Target, a DUF2284 domain-containing protein from Bacillota: MNDPEALVQTILREGAQNARVVNVCDLVFDSMFRSLCVANSCGRYGKCYTCPPDVGDIDTLMDEARGYDRGVLYQTIWPLEDSFDIEGMQVAGSQHSALSQRIHGYLDKNMLHLSGGGCRLCEVCAKQENKPCRFPGQAIASMSAYGLNVYEAAKLAGLKYVNGANTVTYFGIVFMRDHPNA

Starting binder, a 91-residue minibinder: QDFDFDFKDFYKDDDFRKLLKAIEFIFKEALDEQDKSFSEDEIEEIKNVILAFIFKNFFFDLEFLQNLVKRVVEDYRSEDFFDRFLRRLRR

Structure prediction before any mutation:
Amino acid sequence: MNDPEALVQTILREGAQNARVVNVCDLVFDSMFRSLCVANSCGRYGKCYTCPPDVGDIDTLMDEARGYDRGVLYQTIWPLEDSFDIEGMQVAGSQHSALSQRIHGYLDKNMLHLSGGGCRLCEVCAKQENKPCRFPGQAIASMSAYGLNVYEAAKLAGLKYVNGANTVTYFGIVFMRDHPNA
Amino acid sequence: QDFDFDFKDFYKDDDFRKLLKAIEFIFKEALDEQDKSFSEDEIEEIKNVILAFIFKNFFFDLEFLQNLVKRVVEDYRSEDFFDRFLRRLRR
């Protein structure tokens, strides 16, 4: 089913604060955002299959994302103790990842799902043990690993990146094709 | 100036230079989104606050960095900002 508005409703029902449909052709991709990806949700660099270098070549990933027609951009908003609550930001990131995994269960195989914070399925990624991913097909890469400018995407969608004092906001996006049948 | 750490060792690392560029980029986005401007001295203080938290923690990704920078920009001129900052830095 390639109904982006139905997906919006599913995402909102799962607990996202906001979800909006955007056109992929209006999104901004830049390899600079990949080069600024200094850590992943599983550790620093090279320690997760959804992170550089294992996630793949940046130009290839940006071309893959640009091959879609529409995206459903969603955001979650979480309370913090204060502006410096780094521990709260990390807990919120884990909660956002869990919500993203629930969303992932509704998606067709022909969709691309990216989420802030990257993959959080395992406490220690199998990459660090030099073993195959434990959950093939379930891992969700970050938007920055694909070079997506999330700030510009949020502006395009009419969503705020900062949603009040003592809050943190995370984003995710699901890319869809209008005509998935070749 | 308001912080007890030396930037010299950080400027030698290529990853640190990339981090500084990321902070500058996100800072400009935050100023645009929040319709704010700061003096050069204020900008340096804000950058130093952000770096102190990054150095203290060591774990972050781009999304965490974006959220940290944007919230610091939002709160910088609030009352007790530096008292709250120092209290958190000591935890």
């Amino acid at each position: 089913m390639n109904d982006p508005e139905a997906l919006v409703q599913t995402i909102l029902r799962e607990g996202a604060q906001n979800a909006r449909v955007v056109n992929v052709c209006d999104l901004v991709f830049d390899s600079m955002f990949r080069s600024l990806c200094v850590a992943n949700s599983c550790g620093r660099y090279g320690k997760c299959y959804t992170c550089p270098p294992d996630v793949g070549d940046i130009d290839t990933l940006m071309d893959e994302a640009r091959g879609y027609d529409r995206g459903v951009l969603y955001q979650t908003i979480w309370p913090l103790e204060d502006s410096f609550d780094i521990e709260g930001m990390q807990v919120a990131g884990s909660q956002h990842s869990a919500l993203s995994q629930r969303i992932h269960g509704y998606l067709d195989k022909n969709m691309l799902h990216l989420s802030g914070g990257g993959c959080r399925l395992c406490e220690v990624c199998a990459k660090q043990e030099n073993k195959p991913c434990r959950f093939p097909g379930q891992a969700i890469a970050s938007m920055s690993a694909y070079g997506l400018n999330v700030y510009e995407a949020a502006k395009l969608a009419g969503l705020k990146y900062v949603n009040g004092a003592n809050t943190v906001t995370y984003f995710g996006i699901v890319f869809m094709r209008d005509h998935p049948n070749a | 100036q308001d912080f007890d750490f030396d930037f010299k060792d950080f400027y030698k690392d290529d990853d640190f230079r990339k981090l500084l560029k990321a902070i500058e980029f996100i800072f400009k986005e935050a100023l645009d989104e929040q319709d704010k401007s700061f003096s050069e001295d204020e900008i340096e203080e804000i950058k130093n606050v952000i770096l102190a938290f990054i150095f203290k923690n060591f774990f972050f990704d781009l999304e965490f960095l974006q959220n940290l920078v944007k919230r610091v920009v939002e709160d910088y001129r609030s009352e007790d900002f530096f008292d709250r900052f120092l209290r958190r830095l000591r935890r």

The binder's four helices meet a site with several distinct surfaces. Helix 1 lies against the target's Met32, Phe33, Leu36 and Tyr151, while helix 3 runs past the target's Tyr161 and the strand from Thr167 to Tyr170. Helices 2 and 4 flank the target's Phe84, which sits in a loop with the acidic Glu81, Asp82 and Asp85.

All structures and changes in binding described here come from computation, not measurement. Each mutant is compared with the parent sequence, the best design up to that point, and mutations are always in the binder.

## Position 88

What does Arg88Ile do in helix 4? It is predicted to be harmless. Arginine forms salt bridges with the target's Glu81, Asp82 and Asp85, whereas isoleucine only rests against the target's Phe84. A new bridge from binder Arg84 to target Asp82 may compensate. With no gain, the parent sequence stays.

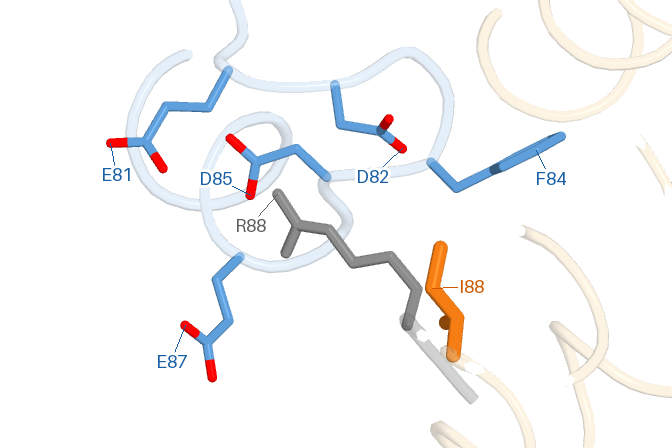
Arg88Ile, with the old side chain in gray, the new one in orange, and target residues Glu81, Asp82, Phe84, Asp85 and Glu87 in blue. Each close-up shows one of several predicted models, with close polar atoms joined by dashes; the discussion ignores those that don't recur across predictions.

## Position 49

How does Val49Ser, in helix 2, fare? The mutant is predicted to bind much more weakly and is dropped. Valine packs against the target's Phe84, but with serine the complex cannot be modelled reliably. A small polar group is probably a poor partner for that ring, and may also unsettle the binder's own packing.

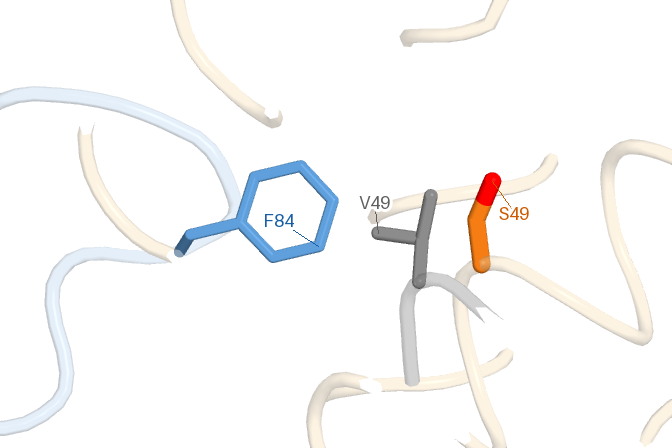
Val49Ser beside the target's Phe84.

## Position 59

What follows from Phe59Tyr, in the loop before helix 3? Tighter binding is predicted, and this mutant becomes the parent sequence. The ring's contact moves from the target's Gly43 to Cys42, and binder Phe60 gains a backbone hydrogen bond to target Ser41. The added hydroxyl has no evident partner, so the benefit may come from how the loop settles.

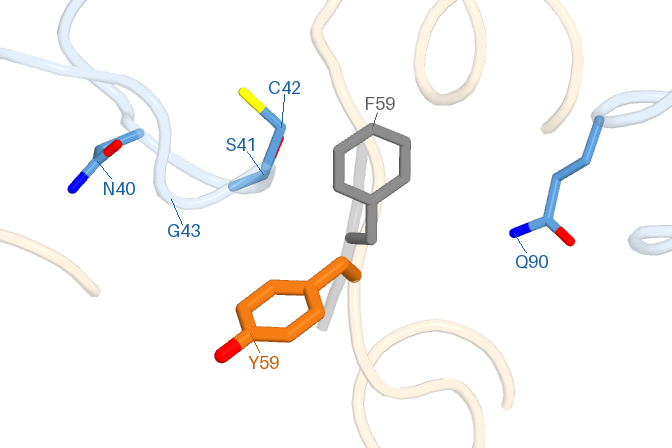
Phe59Tyr with the target's Ser41, Cys42 and Gly43.

## Position 25

What about the same exchange in helix 1, Phe25Tyr? It is predicted to be harmful and is not kept. Both rings pack against the target's Met32 and Phe33, and tyrosine adds a hydrogen bond to target Asn149. That bond may not repay the cost of taking a hydroxyl out of water beside a hydrophobic patch.

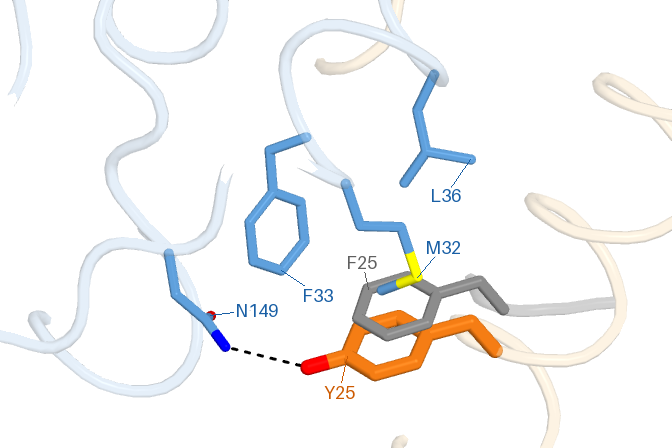
Phe25Tyr with the target's Met32, Phe33, Leu36 and Asn149.

## Position 61

How does the loop respond to Asp61Glu? The mutant is predicted to bind more weakly, so aspartate stays. Aspartate only grazes the target, while the longer glutamate forms salt bridges with the target's Arg44 and Arg120. However, binder Asp32 loses its bonds to target Tyr151 and Lys155, and binder Phe25 leaves target Phe33. The new bridges may come at the expense of helix 1's fit.

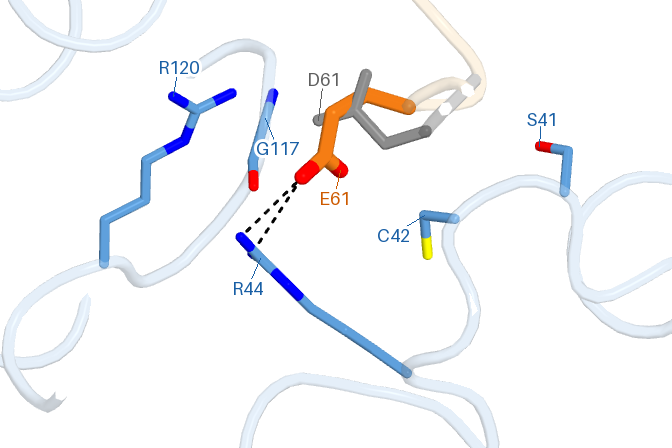
Asp61Glu with the target's Arg44, Gly117 and Arg120.

## Positions 29, 61 and 88

What happens when Glu29Tyr, Asp61Phe and Arg88Glu are combined? Predicted binding is far weaker, and the mutant is discarded. In the parent sequence, Glu29 in helix 1 rests on target Tyr151, Asp61 lies at the margin, and Arg88 pairs with four target acids. No dependable pose emerges for the mutant. Glutamate among those acids should be repelled, but either new ring could also be responsible.

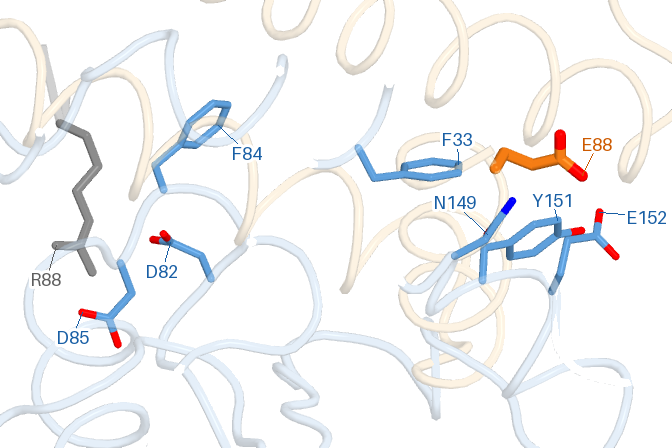
Arg88Glu, with the mutant laid onto the earlier design's pose, near the target's Asp82, Phe84 and Asp85.

## Positions 49, 70 and 91

What is the effect of Val49Leu, Lys70Trp and Arg91His? Together they are predicted to be very harmful and are left behind. Beforehand, Val49 just reaches target Phe84, Lys70 in helix 3 lies on target Tyr161, and the terminal Arg91 pairs with target Glu87. The mutant's placement is too uncertain to show whether added bulk or lost charge matters more.

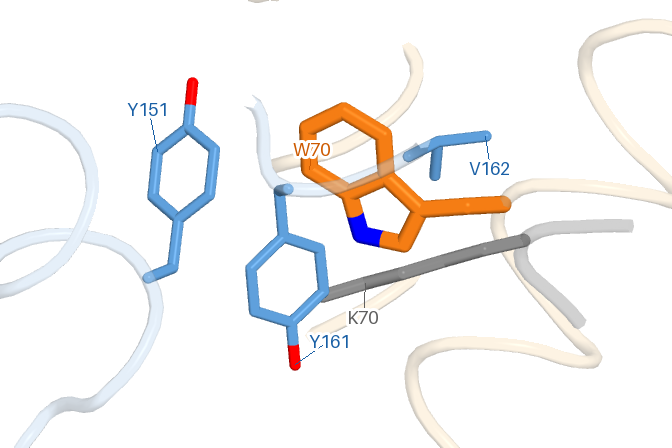
Lys70Trp with the target's Tyr151, Tyr161 and Val162.

## Positions 84, 85 and 88

How does helix 4 take Arg84Glu, Phe85Tyr and Arg88Lys? Much weaker binding is predicted, and the parent sequence stands. All three original side chains touch the target's Phe84, and the mutant yields no trustworthy complex. Lysine keeps the charge at 88, but glutamate adds an acid near an acidic loop and tyrosine adds polarity beside the ring. Their effects cannot be separated.

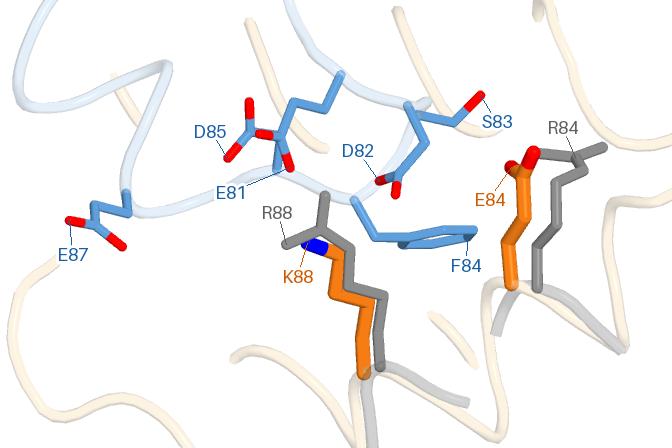
Arg88Lys and Arg84Glu with the target's Glu81, Asp82, Phe84, Asp85 and Glu87.

## Position 74

What does Glu74His do in helix 3? This mutant is predicted to bind much more tightly and becomes the parent sequence. Glutamate touches only the target's Val162, whereas histidine also covers Gly164 and Ala165. A flat, largely uncharged ring plausibly suits these small nonpolar residues better than a carboxylate does. Nearby, binder Val72 gains contact with target Phe84, and binder Asp75 with target Ala165.

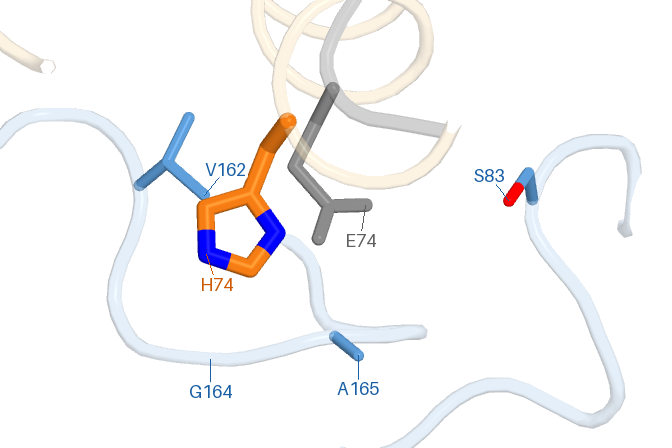
Glu74His with the target's Val162, Gly164 and Ala165.

## Positions 26, 84 and 89

What comes of Ile26Phe, Arg84Asn and Leu89Ile? The combination is predicted to be helpful, and all three enter the parent sequence. In helix 1, Phe26 reaches the target's Phe33, where isoleucine made no lasting contact. In helix 4, Asn84 still touches target Asp82 but gives up arginine's salt bridge there and its hydrogen bond to the backbone of target Glu81. Position 89 has no stable target contact either way. The new aromatic pairing is an appealing explanation, though no mutant isolates it.

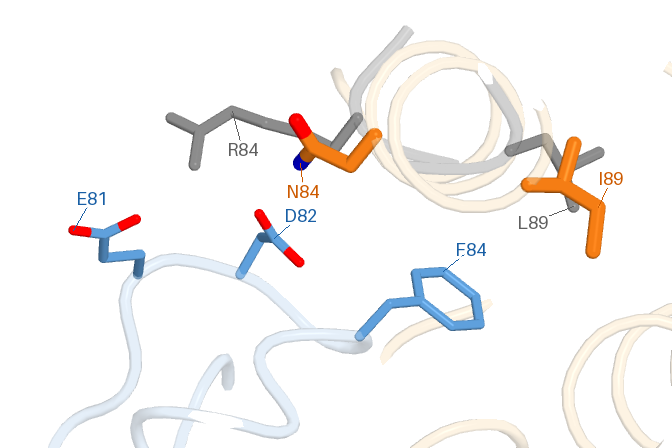
Arg84Asn and Leu89Ile with the target's Glu81, Asp82 and Phe84.

## Positions 32, 59 and 70

How do Asp32Glu, Tyr59Met and Lys70Met fare together? Predicted binding hardly changes, and none is retained. Glu32 in helix 1 preserves the bonds to the target's Tyr151 and Lys155 but approaches the like charge of Glu152. Met59 trades target Cys42 for Ile86, and Met70 touches target Tyr151 as well as Tyr161. Gains and losses may cancel.

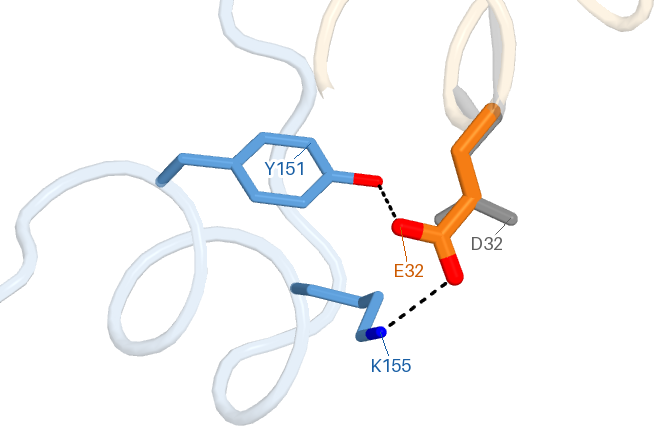
Asp32Glu with the target's Tyr151 and Lys155.

## Positions 29, 64 and 75

What is the result of Glu29Asp, Phe64Tyr and Asp75Glu? The mutant is predicted to bind far more weakly and is set aside. The shorter Asp29 loses a hydrogen bond to target Asn149. In helix 3, the longer Glu75 loses hydrogen bonds to target Ser83 and the backbone of Asn166, while Tyr64 brings a hydroxyl to the same nonpolar partners, target Ile86 and Met89. The acids' lengths may matter as much as their charge, although the blame cannot be assigned.

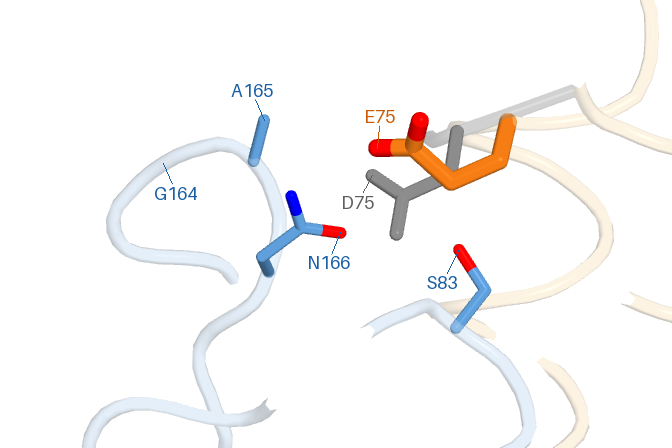
Asp75Glu with the target's Ser83, Ala165 and Asn166.

## Positions 59, 62 and 71

What do Tyr59Lys, Leu62Met and Arg71Lys do? They are predicted to be harmful as a set and are not adopted. Lys59 still touches target Cys42, though without a ring. In helix 3, Met62 adds target Ser144 to leucine's contacts, while Lys71 keeps target Leu80 and Ser83 but loses Met89. Lysine may cover these surfaces less well than the broader groups it replaces.

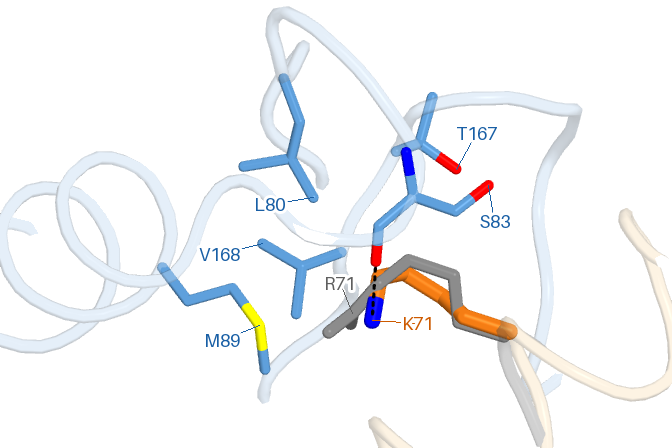
Arg71Lys with the target's Leu80, Ser83 and Met89.

## Positions 33, 60 and 85

How does the binder respond to Glu33Asp, Phe60Tyr and Phe85Trp? They are predicted to be harmless together, leaving the parent sequence as it is. Asp33 in helix 1 loses glutamate's hydrogen bonds to the backbone of target Tyr161 and Val162. In the loop, Tyr60 gains backbone hydrogen bonds with target Ser41 and Cys42, which may offset that loss. Trp85 rests on target Phe84 as phenylalanine does.

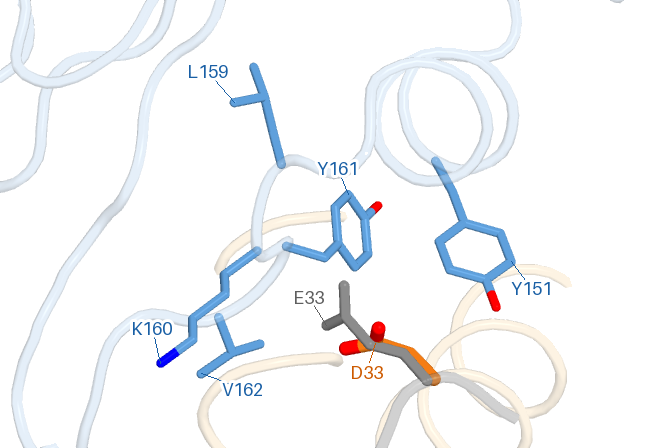
Glu33Asp with the target's Tyr151, Lys160, Tyr161 and Val162.

## Position 62

What does Leu62Met do alone? It is predicted to make little difference, and leucine stays. Both hydrophobic side chains pack against the target's Phe33 and Leu36, and methionine's extra contact with Ser144 brings no clear benefit. The earlier loss therefore probably involves Tyr59Lys, Arg71Lys or both.

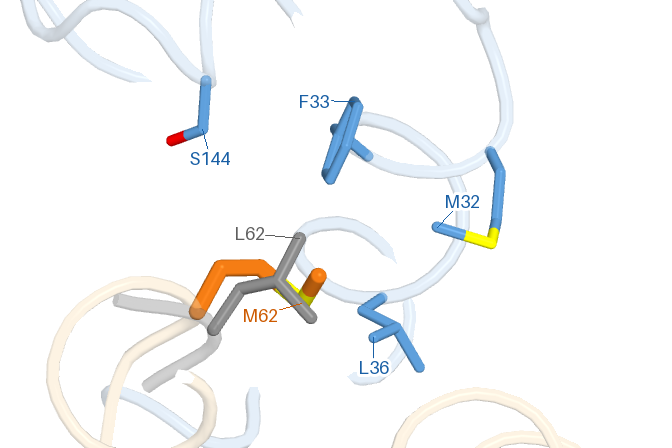
Leu62Met with the target's Phe33, Leu36 and Ser144.

## Positions 33, 67 and 88

What follows from Glu33Gln, Asn67Ser and Arg88His? Weaker binding is predicted, and the set is rejected. Gln33 retains only its packing against target Tyr151. In helix 3, the shorter Ser67 loses asparagine's hydrogen bond to target Tyr161 and scarcely reaches that residue or Val168. His88 gives up four salt bridges. Two mutations thus loosen the hold on the target's Tyr161, which may contribute.

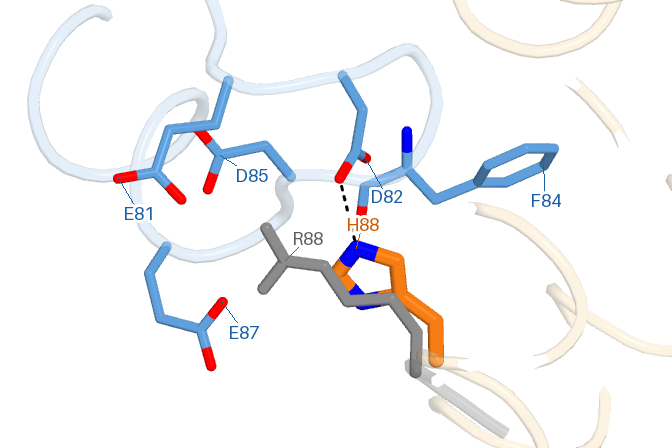
Arg88His with the target's Glu81, Asp82, Phe84, Asp85 and Glu87.

## Position 88 again

How does Arg88His fare by itself? It is predicted to be harmless, and arginine remains. Histidine replaces the salt bridges with hydrogen bonds to target Asp82 and the backbone of Phe84, while still packing on that ring. As with isoleucine, the bridges appear dispensable, which points to Glu33Gln, Asn67Ser or both in the preceding loss.

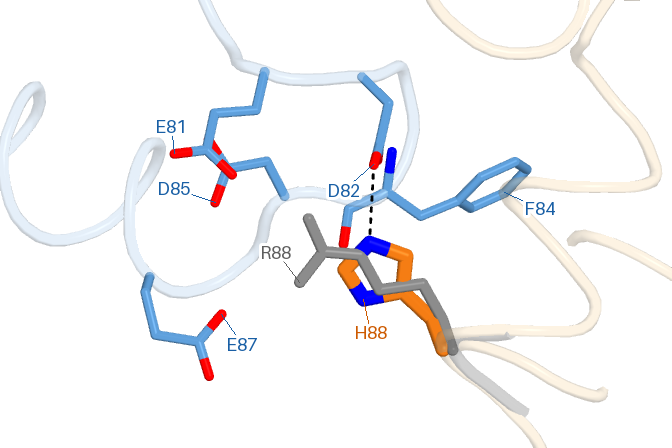
Arg88His as a single mutation, with the target's Asp82, Phe84 and Asp85.

## Position 34

What is the effect of Gln34Glu in helix 1? Predicted binding is about the same, so the mutation is not kept. Either side chain merely brushes the target's Val162, and the added charge probably remains in water.

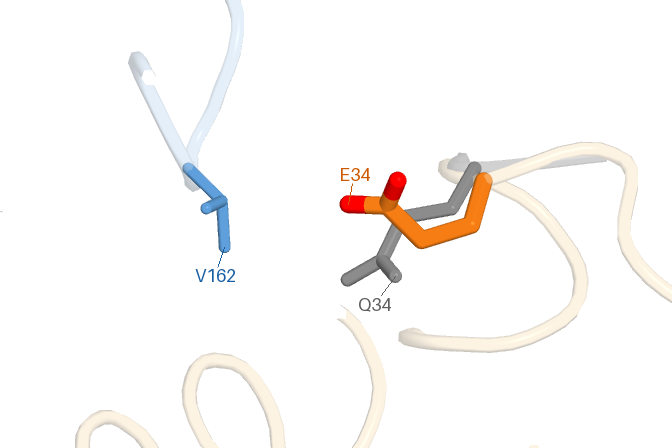
Gln34Glu beside the target's Val162.

## The resulting design

The best design overall: QDFDFDFKDFYKDDDFRKLLKAIEFFFKEALDEQDKSFSEDEIEEIKNVILAFIFKNFYFDLEFLQNLVKRVVHDYRSEDFFDNFLRRIRR

It carries Ile26Phe, Phe59Tyr, Glu74His, Arg84Asn and Leu89Ile. Its interface is modelled with confidence, and it is predicted to bind much more tightly than the starting binder.

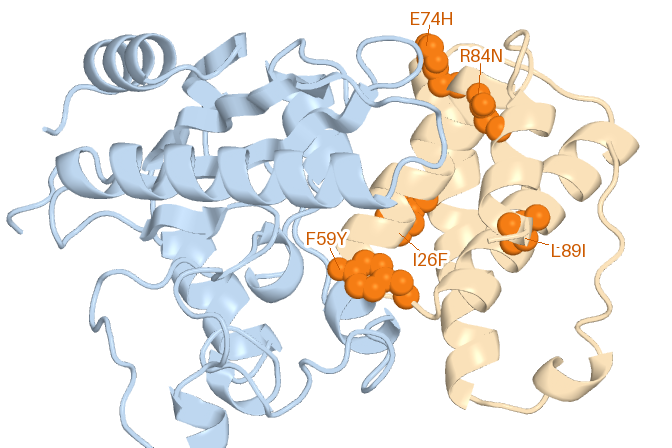
The final complex, with the target in pale blue, the binder in pale orange, and side chains that differ from the start as orange spheres.

## What the target wants

The predictions favor nonpolar cover for two patches. Binder Phe25, Phe26 and Leu62 meet the target's Phe33 and its neighbors, with methionine acceptable at 62. Binder Val49, Phe53, Val72, Phe81 and Phe85 surround the target's Phe84. The best-supported gains are histidine at binder position 74, against target Val162, Gly164 and Ala165, and tyrosine at 59, against target Cys42.

Mutants with several changes suggest, less firmly, keeping binder Glu29, Glu33 and Asn67 near target Tyr151 and Tyr161, and binder Arg71 and Asp75 at target Ser83. Binder position 88 accepts arginine, histidine or isoleucine, and position 34 accepts glutamine or glutamate.

The predictions disfavor serine at 49, tyrosine at 25, glutamate at 61 and, tentatively, new acids facing the target's acidic loop. An extra hydrogen bond or salt bridge is not enough to expect tighter binding, since the fit of the whole interface appears to matter more.